Target, an FHA domain-containing protein from Corynebacterium: MRATVEISSIDDVPEALRALTDREPSEWVALRAVDTTPGGKLRVYAGRLAGRHQPGPNGTLAAELRVAPGAQVTVWVESGHEHYVLAQSEGLRLDGTALERGQVGRIAAGHLAVTLRNTGEETGRALLFGRVS

Starting binder, a nanobody (VHH): QVQLVESGGGLVQAGGSLRLSCAASGFFRNVWRMEWYRQAPGKEREGVGIIDYDGHGTRYADSVKGRFTISRDNAKNTVYLQMNSLKPEDTAVYYCNVETNEGDKDDDDYWGQGTQVTVSA

Here is the predicted structure of the unmutated complex.
Amino acid sequence: MRATVEISSIDDVPEALRALTDREPSEWVALRAVDTTPGGKLRVYAGRLAGRHQPGPNGTLAAELRVAPGAQVTVWVESGHEHYVLAQSEGLRLDGTALERGQVGRIAAGHLAVTLRNTGEETGRALLFGRVS
Amino acid sequence: QVQLVESGGGLVQAGGSLRLSCAASGFFRNVWRMEWYRQAPGKEREGVGIIDYDGHGTRYADSVKGRFTISRDNAKNTVYLQMNSLKPEDTAVYYCNVETNEGDKDDDDYWGQGTQVTVSA
């Protein structure tokens, strides 16, 4: 399912979630592309994602994603969480919704996956936050 | 035009089992993901499980792990949801969702109309 994405700003992301990116991250883990390999990679600052785990407040997630030029990756997420994706590069689409650099896409709880597509020619960069909703 | 038809819903006692089907009528191009969602009265629609067409496997919501199983029959373009050990909390309208590979459109997302599952105590 492609999620309904609400466009917002970094100020709408809870400060406690944003602060999690100051923590030591996990090692990188590769993400499969929908149609090609390699698709991208992620690392976790707090919470559990893609087989990586870092300590953090209960019911929270903070991660960094990189998506190869032209690639589309799926990240398997907790359905009990709402999620925020901050675009740090141009050309990113979150579940089909374009995000400009600096924009945040918000996704309500209830989804088991989110899909990030990089239509650009440079490595796509994004932050992913989640919290129990 | 592609249409999805869910079936197999009904009334069942707690502890019982049901098998839901999601059959595609029409032509699908390169299905790459099929999902089951549910929506209980007064609640937001939530994901139940995913099966990736390319063989990446399955994923389930924590609330249904070990009780629900997704399978598919590619020859029939049908996805199944086997629901065991049903609880009253599983009462909801169940929807299937099909995603196809990128064609010439960004919104390659198809839904059925849903099938009601009611689990009595």

The target site combines strand residues, including T74, W76, R93, A113 and R117, with loops at M1–T4, R32–V34, D95–G96 and G110–L112. All structures and binding effects described here are computed, not measured. Numbering runs sequentially along each chain rather than by an antibody scheme, and residues belong to the binder unless marked as the target's. Each mutant is made from the running best, initially the starting binder.

## Mutant 1

In the E46->G + D109->S variant, predicted binding is weaker than in the running best. The mutations remove one acid from the framework and one from CDR3. Neither this mutant nor the starting binder can be placed reliably on the target, so contacts offer no explanation.

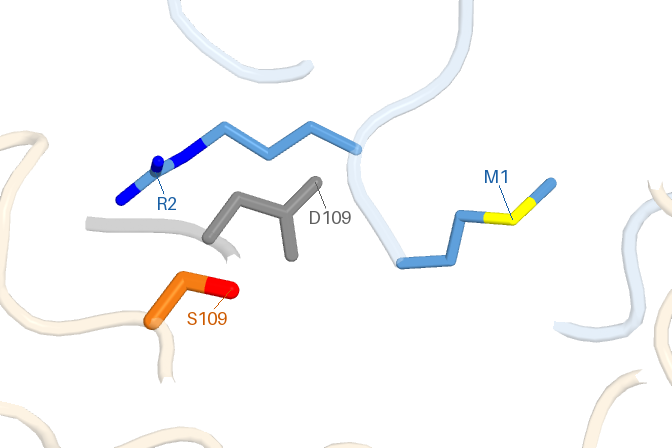
D109->S near target M1 and R2, with the old side chain gray, the new one orange and target residues blue. Dashes in these pictures mark polar contacts in a single prediction; the description keeps to bonds found in a majority of the models.

## Mutant 2

Binding after E46->D + N97->E + D109->L is predicted to be worse than that of the running best. The framework acid shortens, while CDR3 gains an acid at 97 and trades another for leucine. The binding mode remains uncertain.

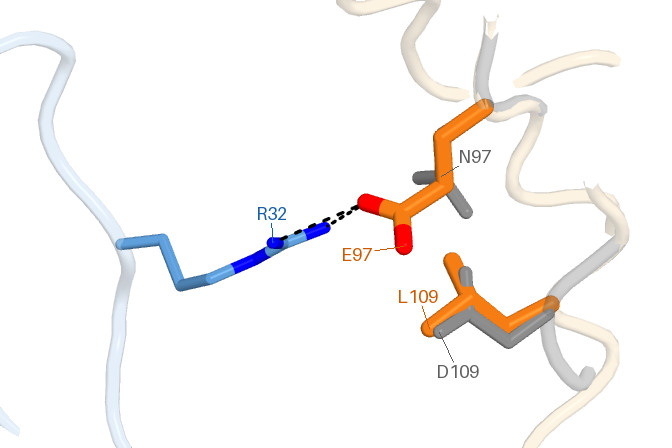
N97->E + D109->L with target R32, the old binder overlaid on the new pose.

## Mutant 3

With E102->V + D106->E + D109->H, the binder is expected to bind less avidly. CDR3 loses two negative charges, but no dependable interface emerges.

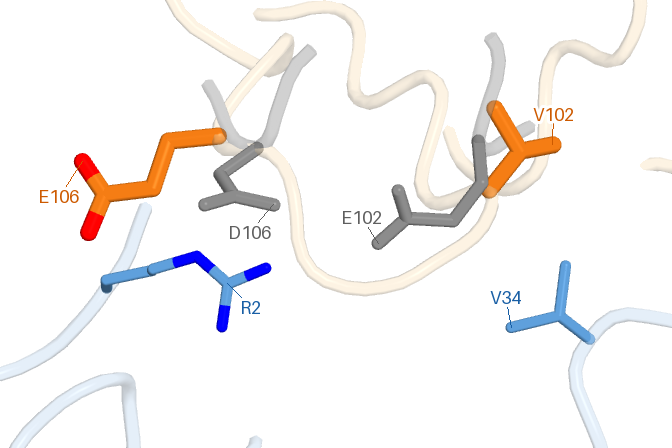
E102->V + D106->E with target R2 and V34, the old binder overlaid on the new pose.

## Mutant 4

In the D106->E + D109->H variant, modelled binding is weaker than in the running best. The pair is thus unfavorable even without V102, although the uncertain pose leaves the reason open.

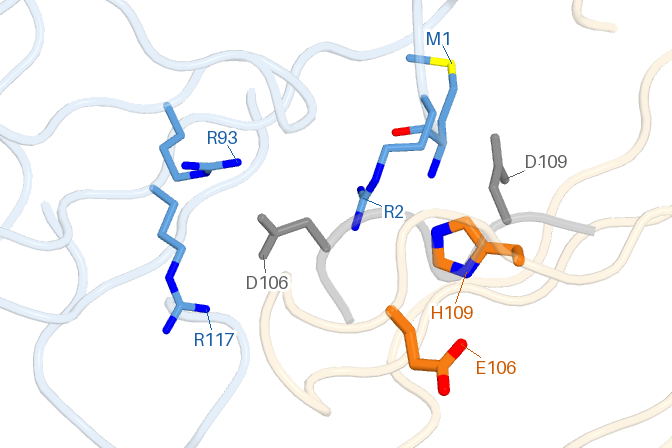
D106->E + D109->H with target M1, R2, R93 and R117.

## Mutant 5

Computed binding after G47->N + N97->D + D109->G is worse than that of the running best. A framework glycine gains a polar side chain and CDR3 has one acid relocated, again without trustworthy contacts to interpret. The starting binder remains the running best.

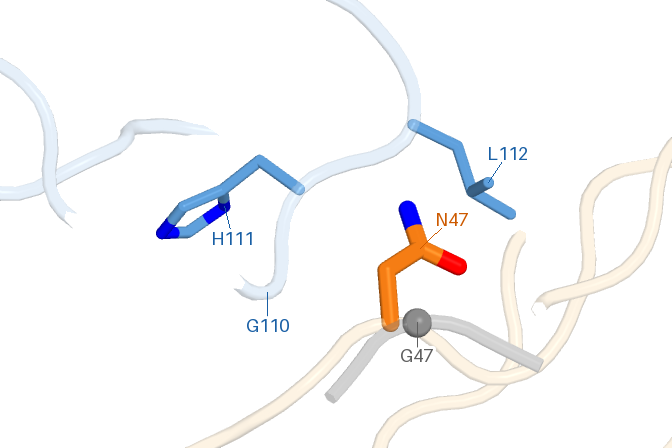
G47->N with target G110, H111 and L112.

## Mutant 6

With E99->F + D109->R, the binder is predicted to bind far more avidly. It now adopts a well-defined pose: in CDR3, F99 rests against target D95, while R109 forms a salt bridge with that aspartate and a hydrogen bond to target T4.

The two original acids would plausibly repel target D95, whereas the replacements offer a neutral surface and a complementary charge. Their separate contributions are unknown, and both are carried forward.

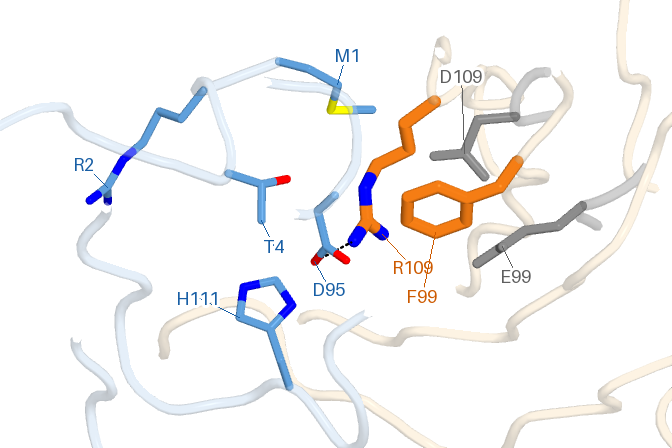
E99->F + D109->R with target M1, R2, T4, D95 and H111.

## Mutant 7

In the F99->Q + G103->S variant, predicted binding is far weaker than in the running best. The pose becomes uncertain again. Since F99 lies against target D95 in the running best and G103 has no consistent partner, losing the ring is the likelier cause, though serine might also restrict the loop.

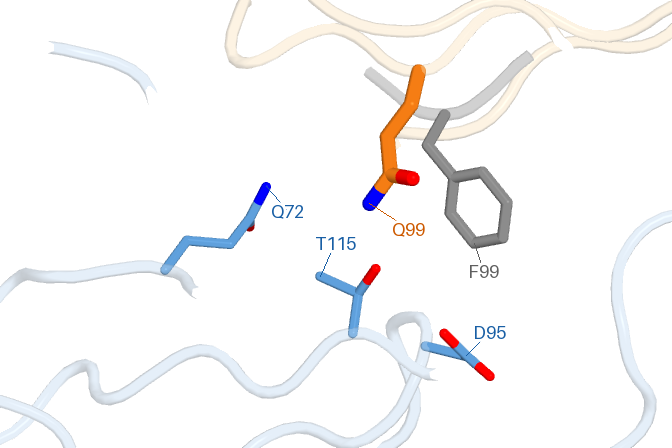
F99->Q with target Q72, D95 and T115.

## Mutant 8

Modelled binding after G49->E + D107->K is on par with that of the running best. Framework position 49 only grazes target L112 with either residue. In CDR3, D107 gives up packing against target G96 and a salt bridge to target R117, leaving K107 just brushing target R93.

Meanwhile, target R93 gains a hydrogen bond with the binder's D106 backbone and a salt bridge with its D108, which may compensate. Neither mutation is kept.

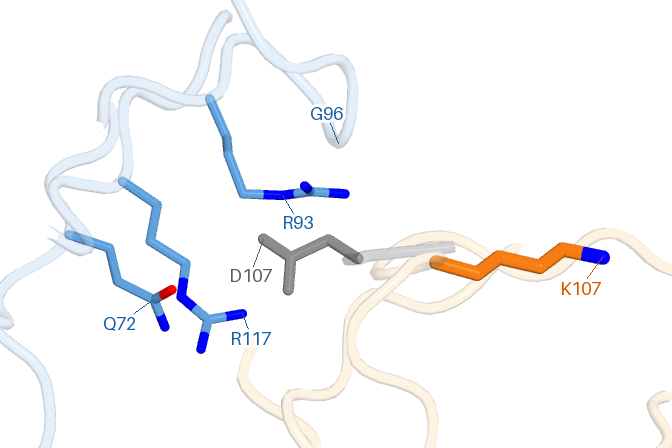
D107->K with target Q72, R93, G96 and R117.

## Mutant 9

With D52->L + K105->T + D106->E, the binder is expected to bind more avidly. In CDR2, D52 scarcely reaches target T74 and W76, whereas L52 packs against both. Leucine plausibly suits the threonine methyl and indole ring better than a charged group does.

Position 105 has no lasting contact before or after. Position 106 goes from grazing target R93 and G96 to a backbone hydrogen bond with that arginine, which also gains a salt bridge from binder D108. Binder R33 gains a hydrogen bond to the target A113 backbone, while binder R59 loses those to the backbone of target V77 and L112. All three mutations are kept, with none isolated as the cause.

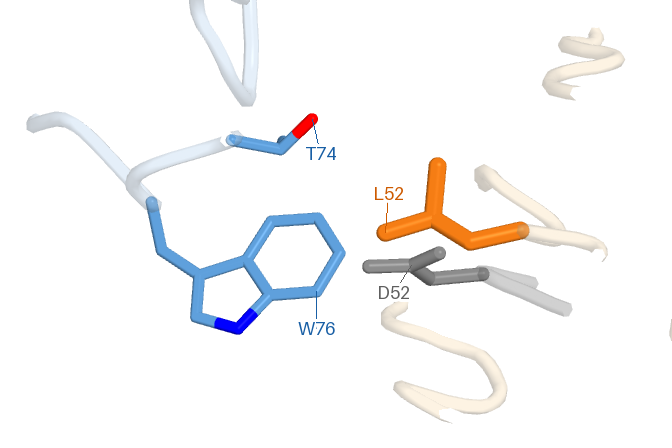
D52->L with target T74 and W76.

## Mutant 10

In the N101->D + D108->A + R109->D variant, computed binding is far weaker than in the running best. N101 packs against and hydrogen-bonds to target R117; D101 bonds to it through the backbone and forms salt bridges with target R93 and R117. However, A108 loses the salt bridge to target R93 and the packing against target G96. D109 leaves target T4 and D95 for target R2, packing against it and bonding to its backbone.

The new salt bridges apparently cannot offset these losses, and an acid at 109 may be repelled by target D95.

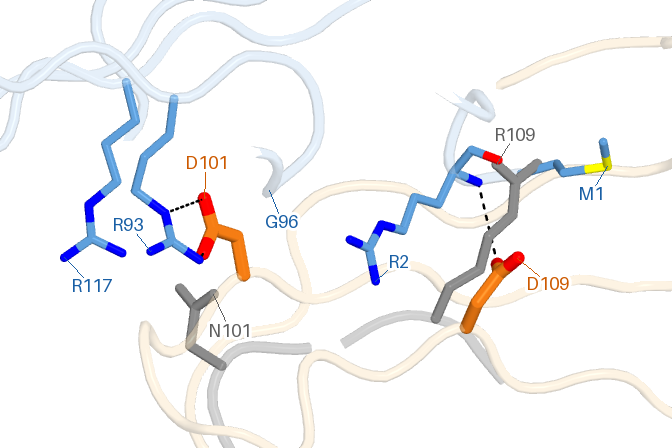
N101->D + R109->D with target M1, R2, R93, G96 and R117, the old binder overlaid on the new pose.

## Mutant 11

Binding after I50->A + D104->P is predicted to be better than that of the running best. In CDR2, I50 contacts target W76 and L112, while A50 here retains only the tryptophan. D104 has no stable partner, P104 just reaches target R93, and binder N101 stops packing against target R117.

These contacts do not explain the gain. Alanine may relieve crowding, or proline may stiffen CDR3. Both are carried forward.

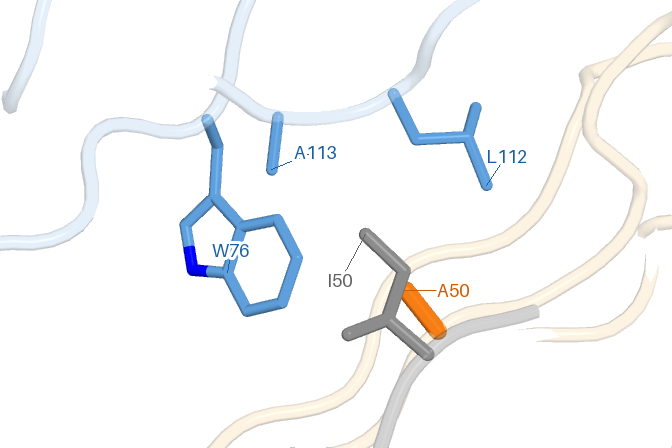
I50->A with target W76, L112 and A113.

## Mutant 12

With G47->A + L52->I + G55->L, the binder is expected to bind more avidly. Framework A47 preserves the main-chain hydrogen bond with target G110 and adds packing against target L112. I52 covers target T74 and W76 as leucine does, and L55 joins it there, where glycine has no steady contact. Elsewhere, binder R45 gains a hydrogen bond to the target R2 backbone, and binder D54 settles against target A33.

Broader nonpolar coverage is a reasonable explanation for the joint effect. All three mutations are kept.

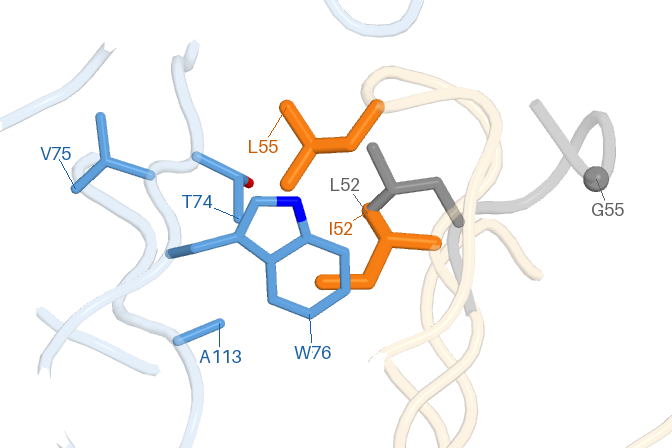
L52->I + G55->L with target T74, V75, W76 and A113.

## Mutant 13

In the D54->F + F99->D variant, modelled binding is far weaker than in the running best. In CDR2, F54 keeps the packing against target A33 and V34 and extends it to target R32 and T74. It trades the hydrogen bond to the target V34 backbone for one from its own backbone to target R32.

D99 loses contact with target D95, plausibly through charge repulsion. Also lost are the contacts of binder W32, I52 and E106 with target Q72, T74 and R93, respectively. The result fits a preference for F99, as in mutant 7, but the bulk of F54 may contribute.

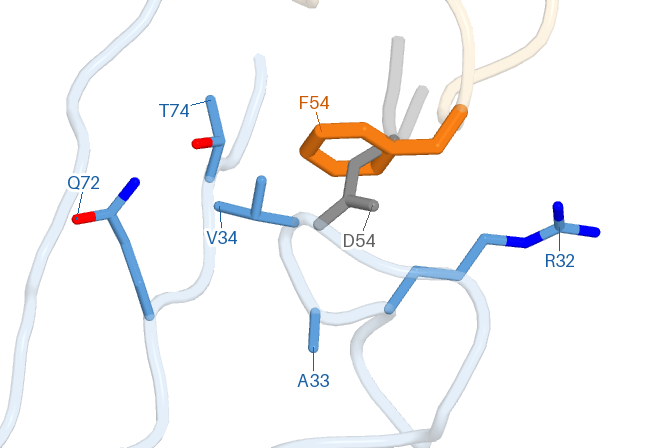
D54->F with target R32, A33, V34, Q72 and T74.

## Mutant 14

Predicted binding after G49->L + A50->R + R109->H is far worse than that of the running best. The mutant cannot be positioned with confidence. In the running best, G49 skims target L112 and A50 sits against target W76 and L112, so larger residues may crowd this patch. Histidine, shorter than arginine and mostly neutral, is also unlikely to preserve the bonds to target T4 and D95. Any of the three could be responsible.

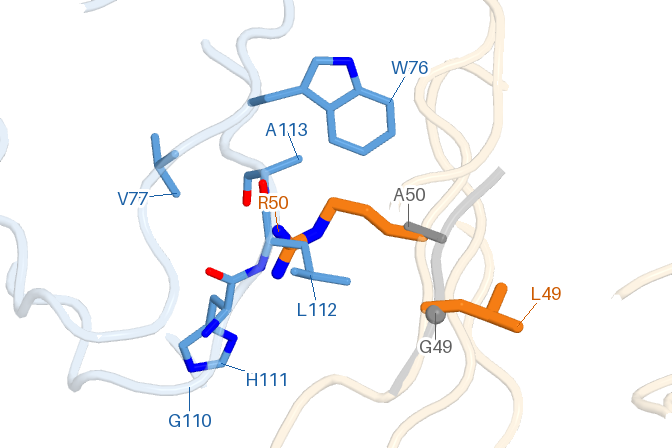
G49->L + A50->R with target W76, V77 and G110–A113, the mutant overlaid on the earlier design's pose.

## Mutant 15

With L55->V + D107->E, the binder is predicted to bind much as before. V55 keeps target W76 but loses target T74, and the salt bridge from position 107 to target R93 fades to a marginal contact. Neighbors such as binder I52 and D108 may make these contacts dispensable. Neither mutation is kept.

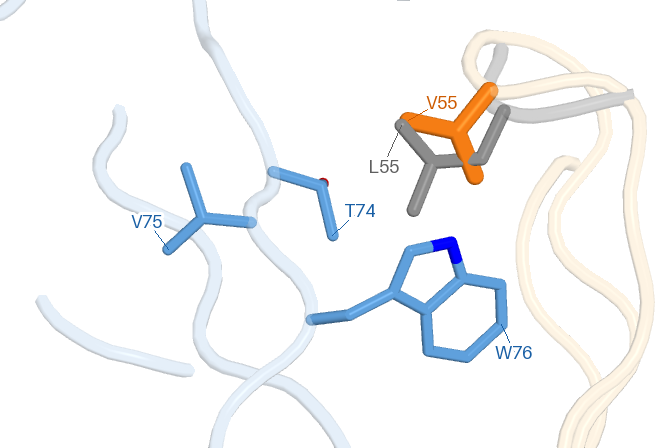
L55->V with target T74, V75 and W76.

## Overall best and target preferences

The best design is mutant 12, predicted to bind far better than the starting binder: QVQLVESGGGLVQAGGSLRLSCAASGFFRNVWRMEWYRQAPGKEREAVGAIIYDLHGTRYADSVKGRFTISRDNAKNTVYLQMNSLKPEDTAVYYCNVFTNEGPTEDDRYWGQGTQVTVSA

Relative to the start, it carries G47->A + I50->A + D52->I + G55->L + E99->F + D104->P + K105->T + D106->E + D109->R.

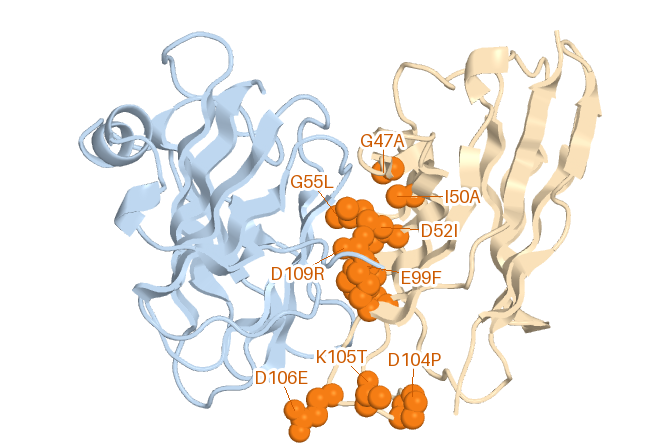
The final complex, with the target pale blue, the binder pale orange and side chains that differ from the start as orange spheres.

Around target D95, the predictions favor an aromatic ring at binder position 99 and arginine at 109, supported by a salt bridge from R33. Target R93 and R117 call for the opposite charge, supplied by binder D108 and, less critically, D107, with a backbone hydrogen bond from E106.

Over target T74, W76 and L112, they favor aliphatic binder residues: branched at 52 and 55, small at 47 and 50. Binder D54 bonds to the target V34 backbone. Binder W32 and framework residues Y37, R45, Y95 and W111 also line the modelled interface, although no mutant tests them.

The changes to avoid, each seen only alongside other mutations, are polar or acidic replacements for binder F99, loss of R109, removal of the acid at 108, and bulky residues such as arginine at 50 or phenylalanine at 54.